# Shaping a helical minibinder to a ribbon-helix-helix protein

The site posed a problem of mixed chemistry. An exposed loop rich in aliphatic and aromatic side chains lay beside helices lined with both acidic and basic residues, so a binder had to cover the nonpolar surface while accommodating the charges around it. The target was a ribbon-helix-helix domain-containing protein from Bacillota, possibly a single domain of it, and the binder was a 64-residue, three-helix miniprotein. All structures and binding outcomes described here came from computer prediction, not from measurement.

Target sequence: MKKVVKVKAPKEVAEAYKMIKKKIDYPVLLQDKWAFEDFLQLKEKIDIMLTIESFSAPGYIKRDDSITVYVEEALLDQLKERAEELGVKRNTIMIQAIKNYCTYHGKEIGIKFDWSF

Starting binder: MSEDERRERILRQAVEAAKRIEDDARFARFMARVKRDSGLTREQLDRIYDAYKQARFRREHLGQ

This is the structural model for those sequences.
């Protein structure tokens, strides 16, 4: 069953996701799922460890915006399980997954995001 | 929303997205995910593939 979830996120991330989704314009009912699946596939690689450290080590990041996503309950459960394994909140890894998605697709279409954090 | 309505929305957006993908490897990954997640029929998937091929032809021969 798909759920509508609001992700509290920094405005910088919310605006980037909006831009990337508009430019690549993948099916709206599937794109959020694909962004989170990409992140979950990294759990078997050193890349995911380095990505989480980048978010977890620096100071507090203001979450002054929100991102609405459409995802299946099973995927939310997987994200929660992964967050518990990494010792962070689910919202934190959802923000990271979205940043990774934006960075990856930005490179493919000539957009570079200079994340402030 | 009915399943037929869901599939039609996905198909319409997938056809438009396929027109903008300019790399064969990116298109292959896109199609694999659509095939896995959309519930589209073979005929509907072929329409997405045809849209990709037509857009590629126009870029290569018509400068679009």

In the starting model, binder helix 1 ran along the target loop from D25 to L30. Helix 2 met the same loop and the helical surface around target W34 and E108. Each candidate was made from the running best and compared with it. All mutations were in the binder, and target residues are identified as such throughout.

## The target loop and the adjoining helix

Candidate 1 combined I10L and K53Y and was predicted to bind far more weakly. I10, in helix 1, had rested against target P27, L29 and L30, whereas K53, in helix 3, had no lasting contact with the target. The candidate could not be placed on the target with confidence. Leucine branches farther from the backbone than isoleucine and may have fitted this patch poorly, although the pairing left the cause open.

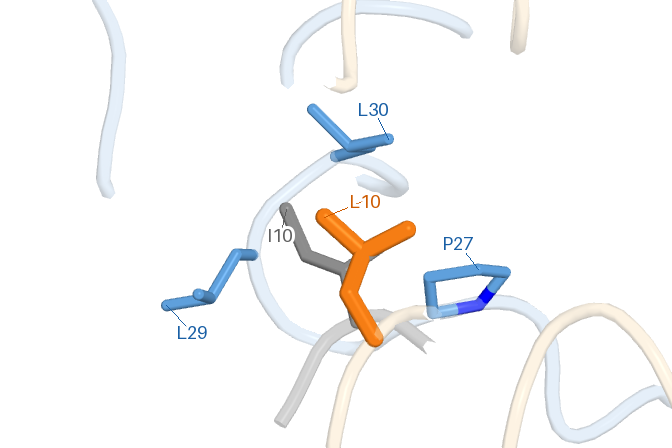
I10L beside target P27, L29 and L30, with the old side chain in gray, the new one in orange and target residues in blue. The close-ups each come from a single predicted structure, whose polar contacts are dashed; the description keeps to bonds found in a majority of the models.

Q13E and R33K, in candidate 2, reduced predicted binding sharply. Q13 had lain against target P27 and V28 and hydrogen-bonded to the V28 backbone. R33, in helix 2, had leaned on target W34 and formed a salt bridge with target D38. No reliable binding mode emerged. Glutamate lacks the amide hydrogen-bond donor of glutamine, and lysine lacks the flat guanidinium group of arginine, so either substitution could have mattered despite looking conservative.

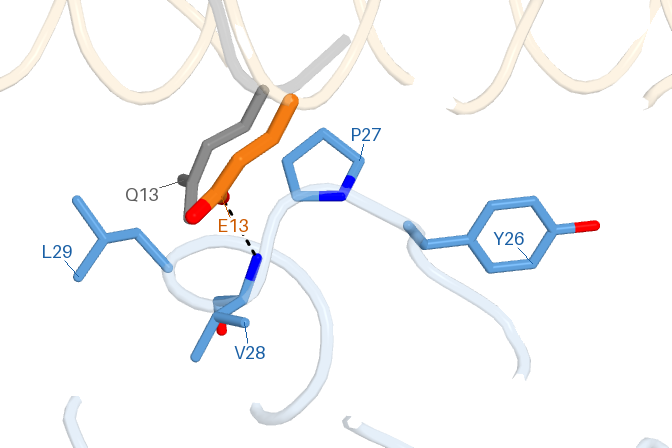
Q13E with target Y26, P27, V28 and L29.

Candidate 3, carrying I10P and D37F, was predicted to diminish binding severely, and its placement was uncertain. Proline probably disturbed helix 1 where it met the target loop. In helix 2, D37 had contacted target L30, formed a salt bridge with target K33 and hydrogen-bonded to target W34. Phenylalanine would remove an unfavorable charge near target E37 but could supply neither polar interaction. The two effects could not be separated.

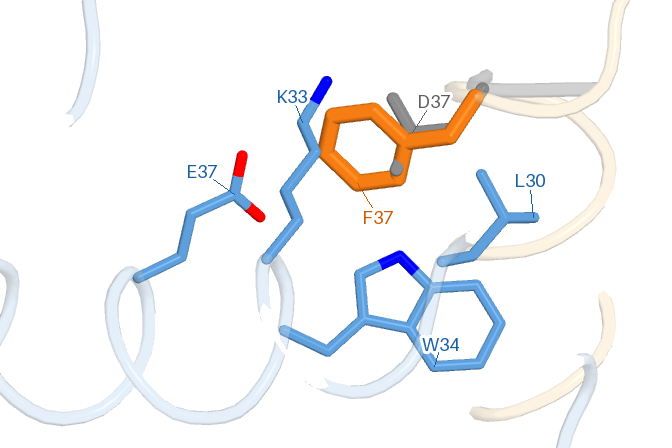
D37F, laid onto the earlier design's pose, with target L30, K33, W34 and E37.

With I10V alone, in candidate 4, predicted binding was reduced. Valine still touched target P27 but no longer reached target L29 or L30, and binder M1 also lost its contact with target L29. Because valine keeps the branching of isoleucine with one carbon fewer, the result suggested that this position needed enough reach to cover the hydrophobic patch. The starting design remained the running best.

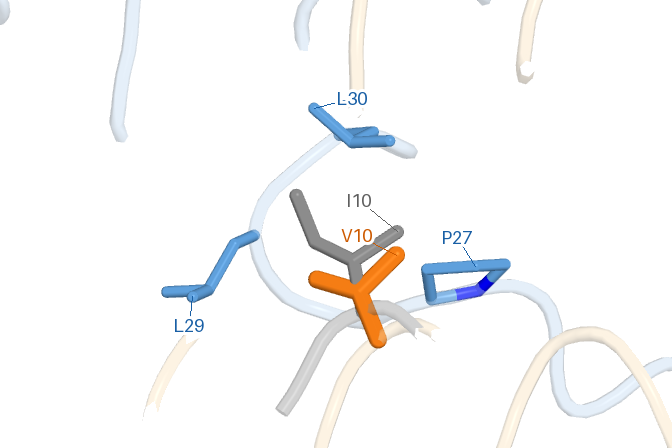
I10V with target P27, L29 and L30.

## The binder's periphery and its polar contacts

Candidate 5 introduced K19R and E22Y and was predicted to bind more tightly. Neither position 19, in helix 1, nor position 22, in the following loop, engaged the target consistently before or after mutation. The pair removed a negative charge and added an aromatic ring, but the contacts did not explain the gain. Both mutations were carried forward in the new running best.

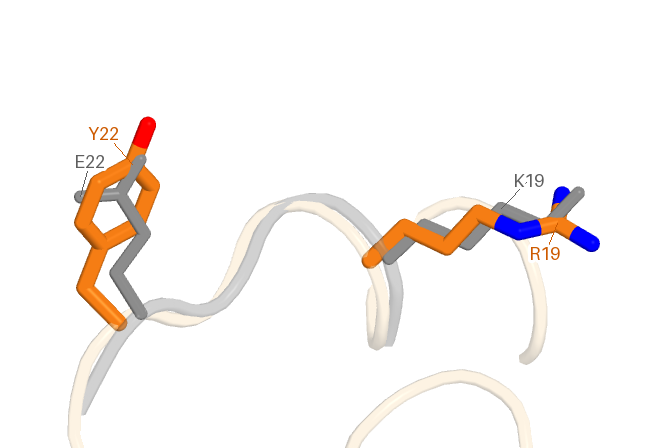
K19R and E22Y, with no target residue close enough to be drawn.

R33V and D37Q, in candidate 6, greatly reduced predicted binding, and the model settled on no dependable pose. These helix 2 residues had both interacted with target W34 while pairing with opposite charges, R33 with target D38 and D37 with target K33. Short, nonpolar valine and neutral glutamine could form neither salt bridge. Losing this charge matching was a plausible cause, though the share of each mutation was unknown.

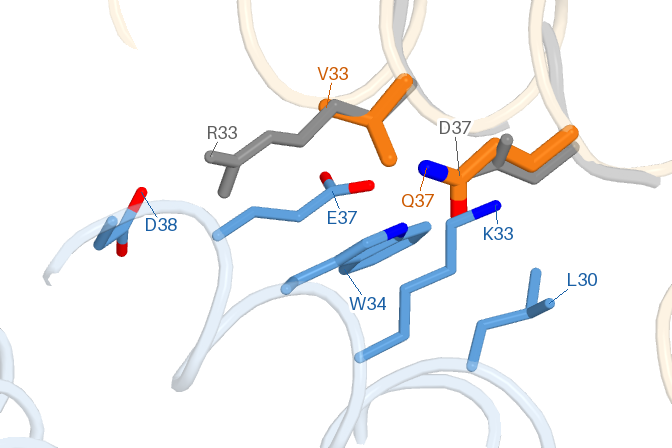
D37Q and R33V, laid onto the earlier design's pose, with target L30, K33, W34, E37 and D38.

Candidate 7, H61F, was predicted to bind more weakly. Position 61 sat near the end of helix 3, where neither histidine nor phenylalanine made a persistent contact with the target. The larger nonpolar surface found no partner, and the interface offered no explanation for the loss.

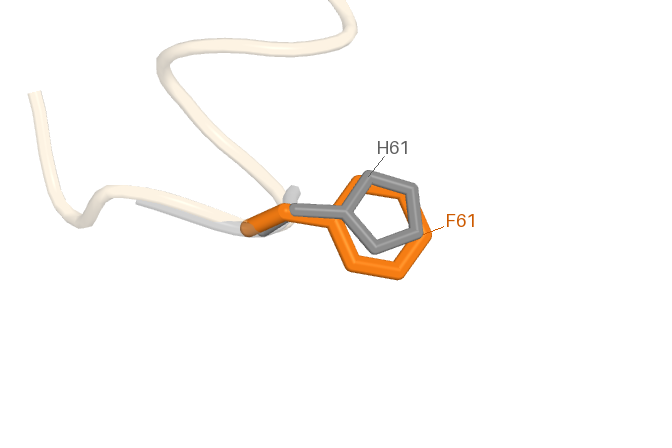
H61F, with no target residue near enough to be shown.

Together, R20N and R26H were predicted to diminish binding in candidate 8. R20, at the end of helix 1, had lain against target D25, and asparagine made no regular contact. R26, in helix 2, gave up its packing and salt bridge with target E108, and histidine instead hydrogen-bonded to target Y26. An unfavorable approach of binder R36 to target K33 also disappeared. These gains apparently did not offset the loss of two long, positive side chains beside acidic residues.

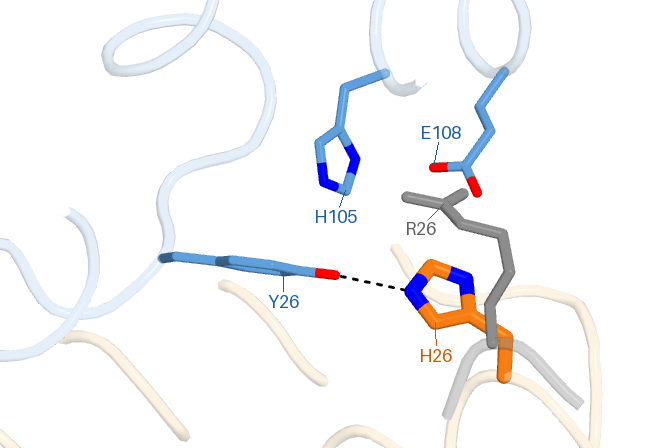
R26H with target Y26, H105 and E108.

For candidate 9, I21L, predicted binding was reduced. Both isoleucine and leucine, in the loop after helix 1, only grazed target Y26. The contacts therefore did not account for the result, although the altered branching may have affected the binder's own packing. The running best was still candidate 5.

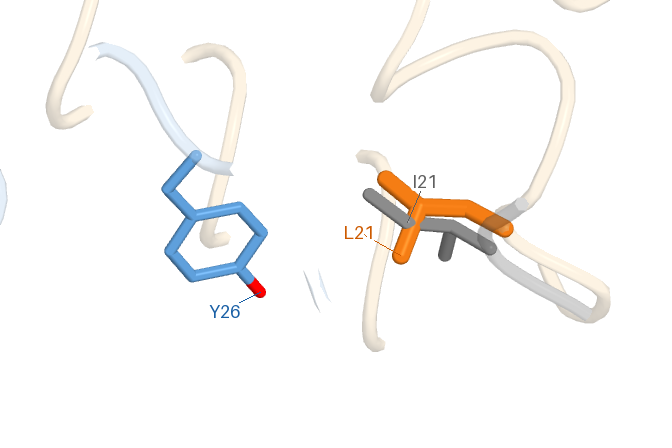
I21L beside target Y26.

## The surface around target D25 and Y26

E16R, in candidate 10, was predicted to boost binding. The original glutamate in helix 1 had made only marginal contact with target D25, which carried the same charge. Arginine lay against that aspartate and formed a salt bridge with it, while binder R20 gained a hydrogen bond to the backbone of target K22. Placing a long, positive side chain opposite the exposed acid was the likely source of the gain. This candidate became the running best.

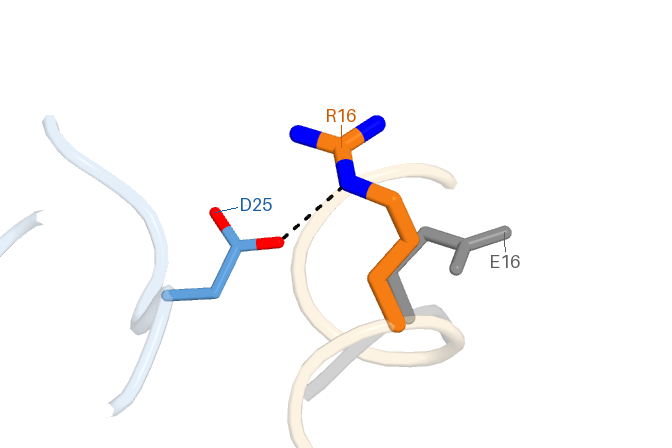
E16R beside target D25.

Candidate 11 paired A17E with F30M and was predicted to bind much more weakly, with no trustworthy placement on the target. A17, in helix 1, had sat against target Y26, and F30, in helix 2, had contacted target Y26, P27 and W34. Glutamate would bring bulk and negative charge to an aromatic contact close to target D25. Methionine would replace a rigid ring with a flexible chain. Either change could have disrupted this cluster.

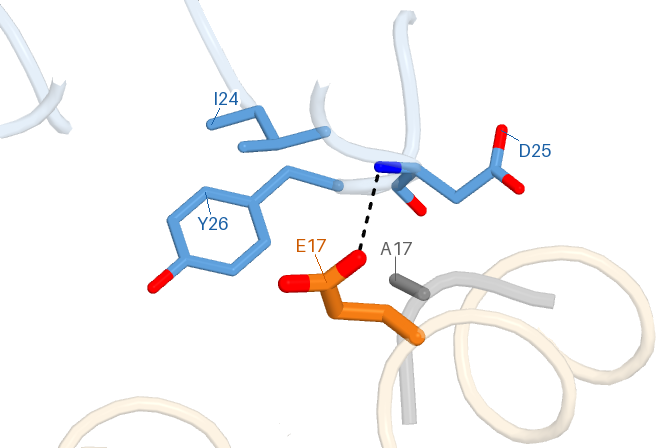
A17E with target I24, D25 and Y26.

## The binder's N-terminal end and the length of the target loop

With R6K, in candidate 12, predicted binding was essentially unchanged. R6, early in helix 1, had been close to the like charge of target K2, whereas lysine rested on target L29. Elsewhere, binder R33 gained a salt bridge with target E37, and binder R20 lost its hydrogen bond to the backbone of target K22. These shifts may have balanced out, and the mutation was not retained.

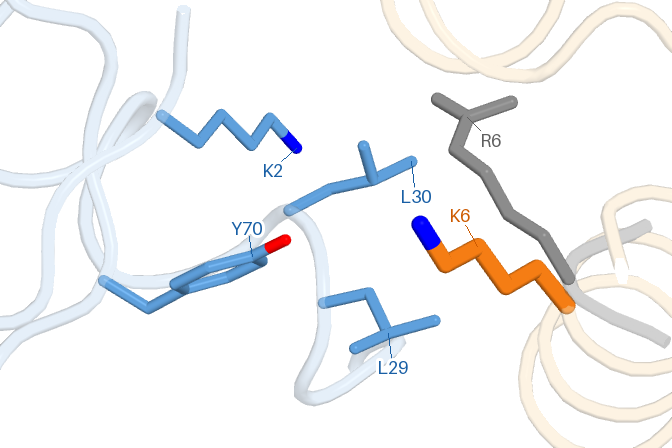
R6K with target K2, L29, L30 and Y70.

Candidate 13, M1Y, was predicted to bind more weakly. The N-terminal methionine had nestled against target L29, but tyrosine only brushed it. The hydrogen bond from binder R20 to the backbone of target K22 was again lost. A flexible aliphatic chain seemed to suit this leucine better than a bulky ring.

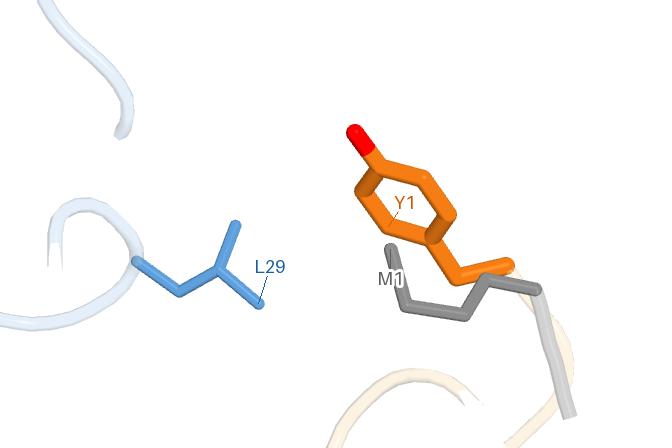
M1Y beside target L29.

R16E and F30L, in candidate 14, were predicted to diminish binding drastically, and the complex could not be modelled with confidence. The first mutation reversed the charge that had paired with target D25. The second put a smaller, nonaromatic side chain among target Y26, P27 and W34. Both losses were chemically plausible causes, and this candidate alone could not distinguish them.

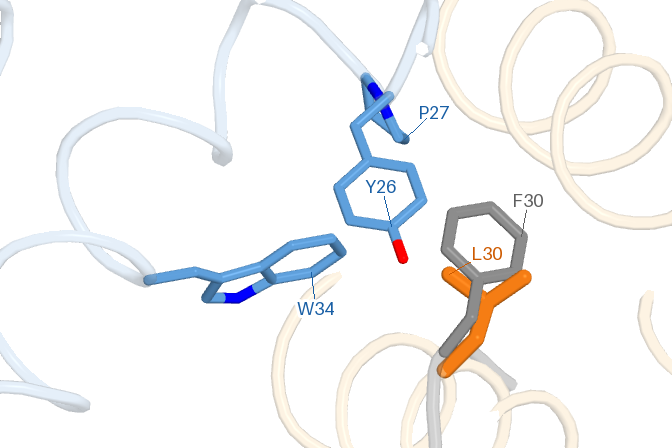
F30L with target Y26, P27 and W34.

Candidate 15 combined R9W and Q13M, and predicted binding was greatly reduced. R9, in helix 1, had only skimmed target V28 and L29, while Q13 had hydrogen-bonded to the backbone of target V28. No convincing pose was found. A methionine side chain could not make that bond, and tryptophan may have crowded the loop. As in candidate 2, a second mutation prevented the loss from being assigned to position 13.

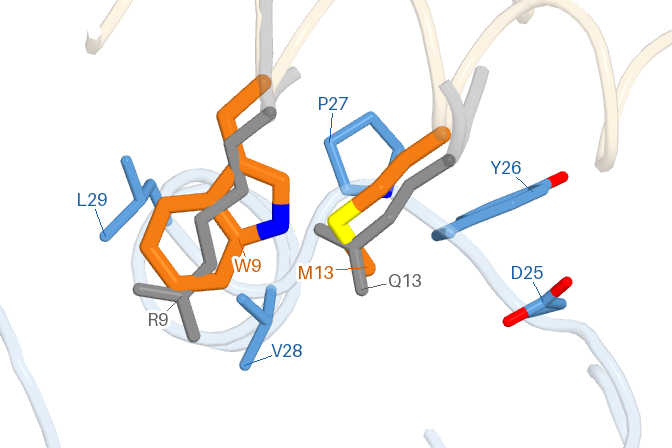
Q13M and R9W with the target loop from D25 to L29.

R9L and A28Q, in candidate 16, improved predicted binding. Leucine turned the glancing contact of R9 into firm packing against target L29. Position 28, in helix 2, stayed clear of the target as either alanine or glutamine. A medium-sized aliphatic side chain against an exposed leucine was a reasonable explanation, although a contribution from A28Q could not be excluded. Both mutations passed into the running best.

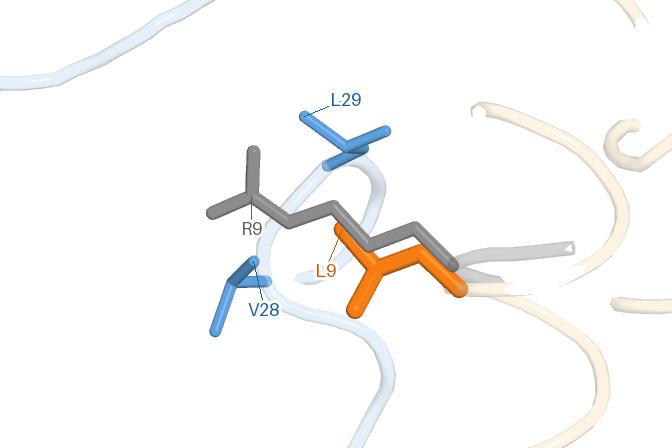
R9L with target V28 and L29.

Candidate 17, R16E alone, was predicted to bind more weakly. Packing and a salt bridge with target D25 gave way to two negative charges in close proximity. This mirrored candidate 10 and supported the inference that position 16 benefited from a positive charge. The loss was milder than in candidate 14, suggesting that F30L had added to that result, although the parent designs differed.

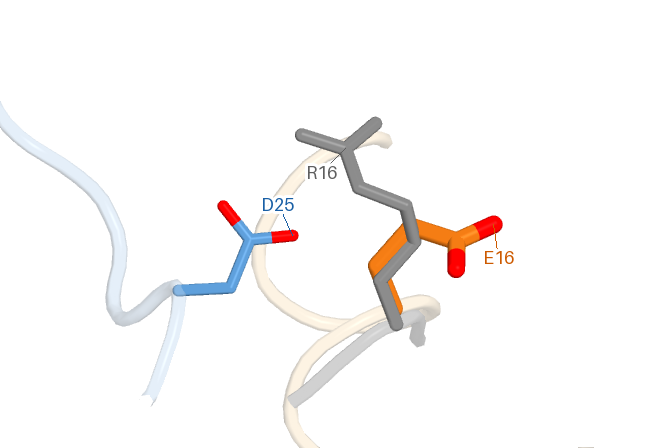
R16E beside target D25.

I10L together with R16E, in candidate 18, was predicted to bind far more weakly. In the running best, I10 had contacted target P27 and L30, and R16 had paired with target D25. The double mutant had no well-defined pose. Since R16E alone had cost less in the same background, I10L appeared to deepen the loss. With candidates 1, 3 and 4, this suggested that both the size and the shape of isoleucine mattered.

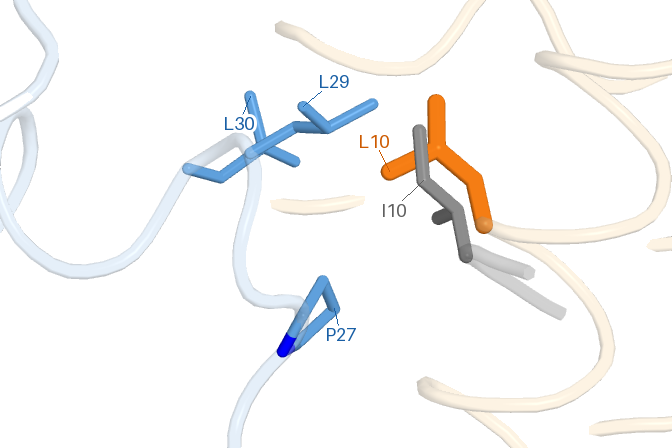
I10L with target P27, L29 and L30.

## The resulting interface

Candidate 16 was the best design overall. It carried R9L, E16R, K19R, E22Y and A28Q, had a confidently modelled interface, and was predicted to bind far more tightly than the starting design.

Final binder: MSEDERRELILRQAVRAARRIYDDARFQRFMARVKRDSGLTREQLDRIYDAYKQARFRREHLGQ

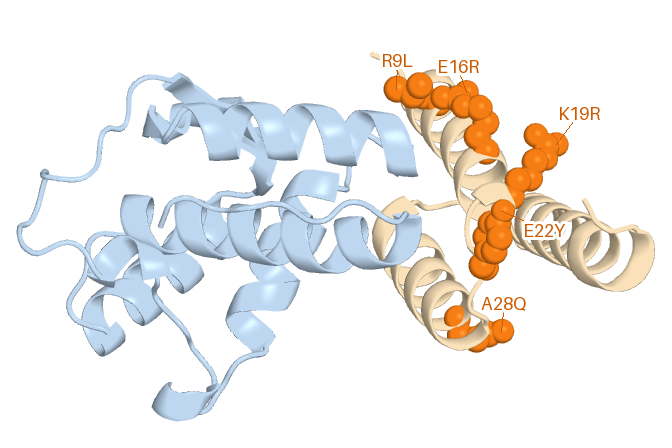
The whole final complex, with the target in pale blue, the binder in pale orange and the side chains that differ from the start as orange spheres.

## What the target wants from a binder

Along the target loop, the predictions favored isoleucine at binder position 10 against target P27 and L30, and a long, positive side chain at position 16 opposite target D25. Single mutations supported both preferences. Leucine at position 9, against target L29, was favored as part of a pair.

The modelled interface also rested on a small residue at position 17 against target Y26, a glutamine amide at position 13 for the backbone of target V28, and an aromatic ring at position 30 among target Y26, P27 and W34. Binder V34 added nonpolar contact with target W34. Around these, binder R26, R33 and D37 paired with target E108, D38 and K33, respectively, and binder R20 hydrogen-bonded to the backbone of target K23. Positions 13, 17, 20, 26, 30, 33 and 37 were mutated only in pairs, so their individual importance remained an inference.

The predictions disfavored an acid facing target D25, a shorter or differently branched side chain at position 10, tyrosine at position 1, and paired changes that removed the salt bridges of helix 2. They also argued against assuming that peripheral positions were free to vary, since I21L and H61F each reduced predicted binding with no evident change in target contacts.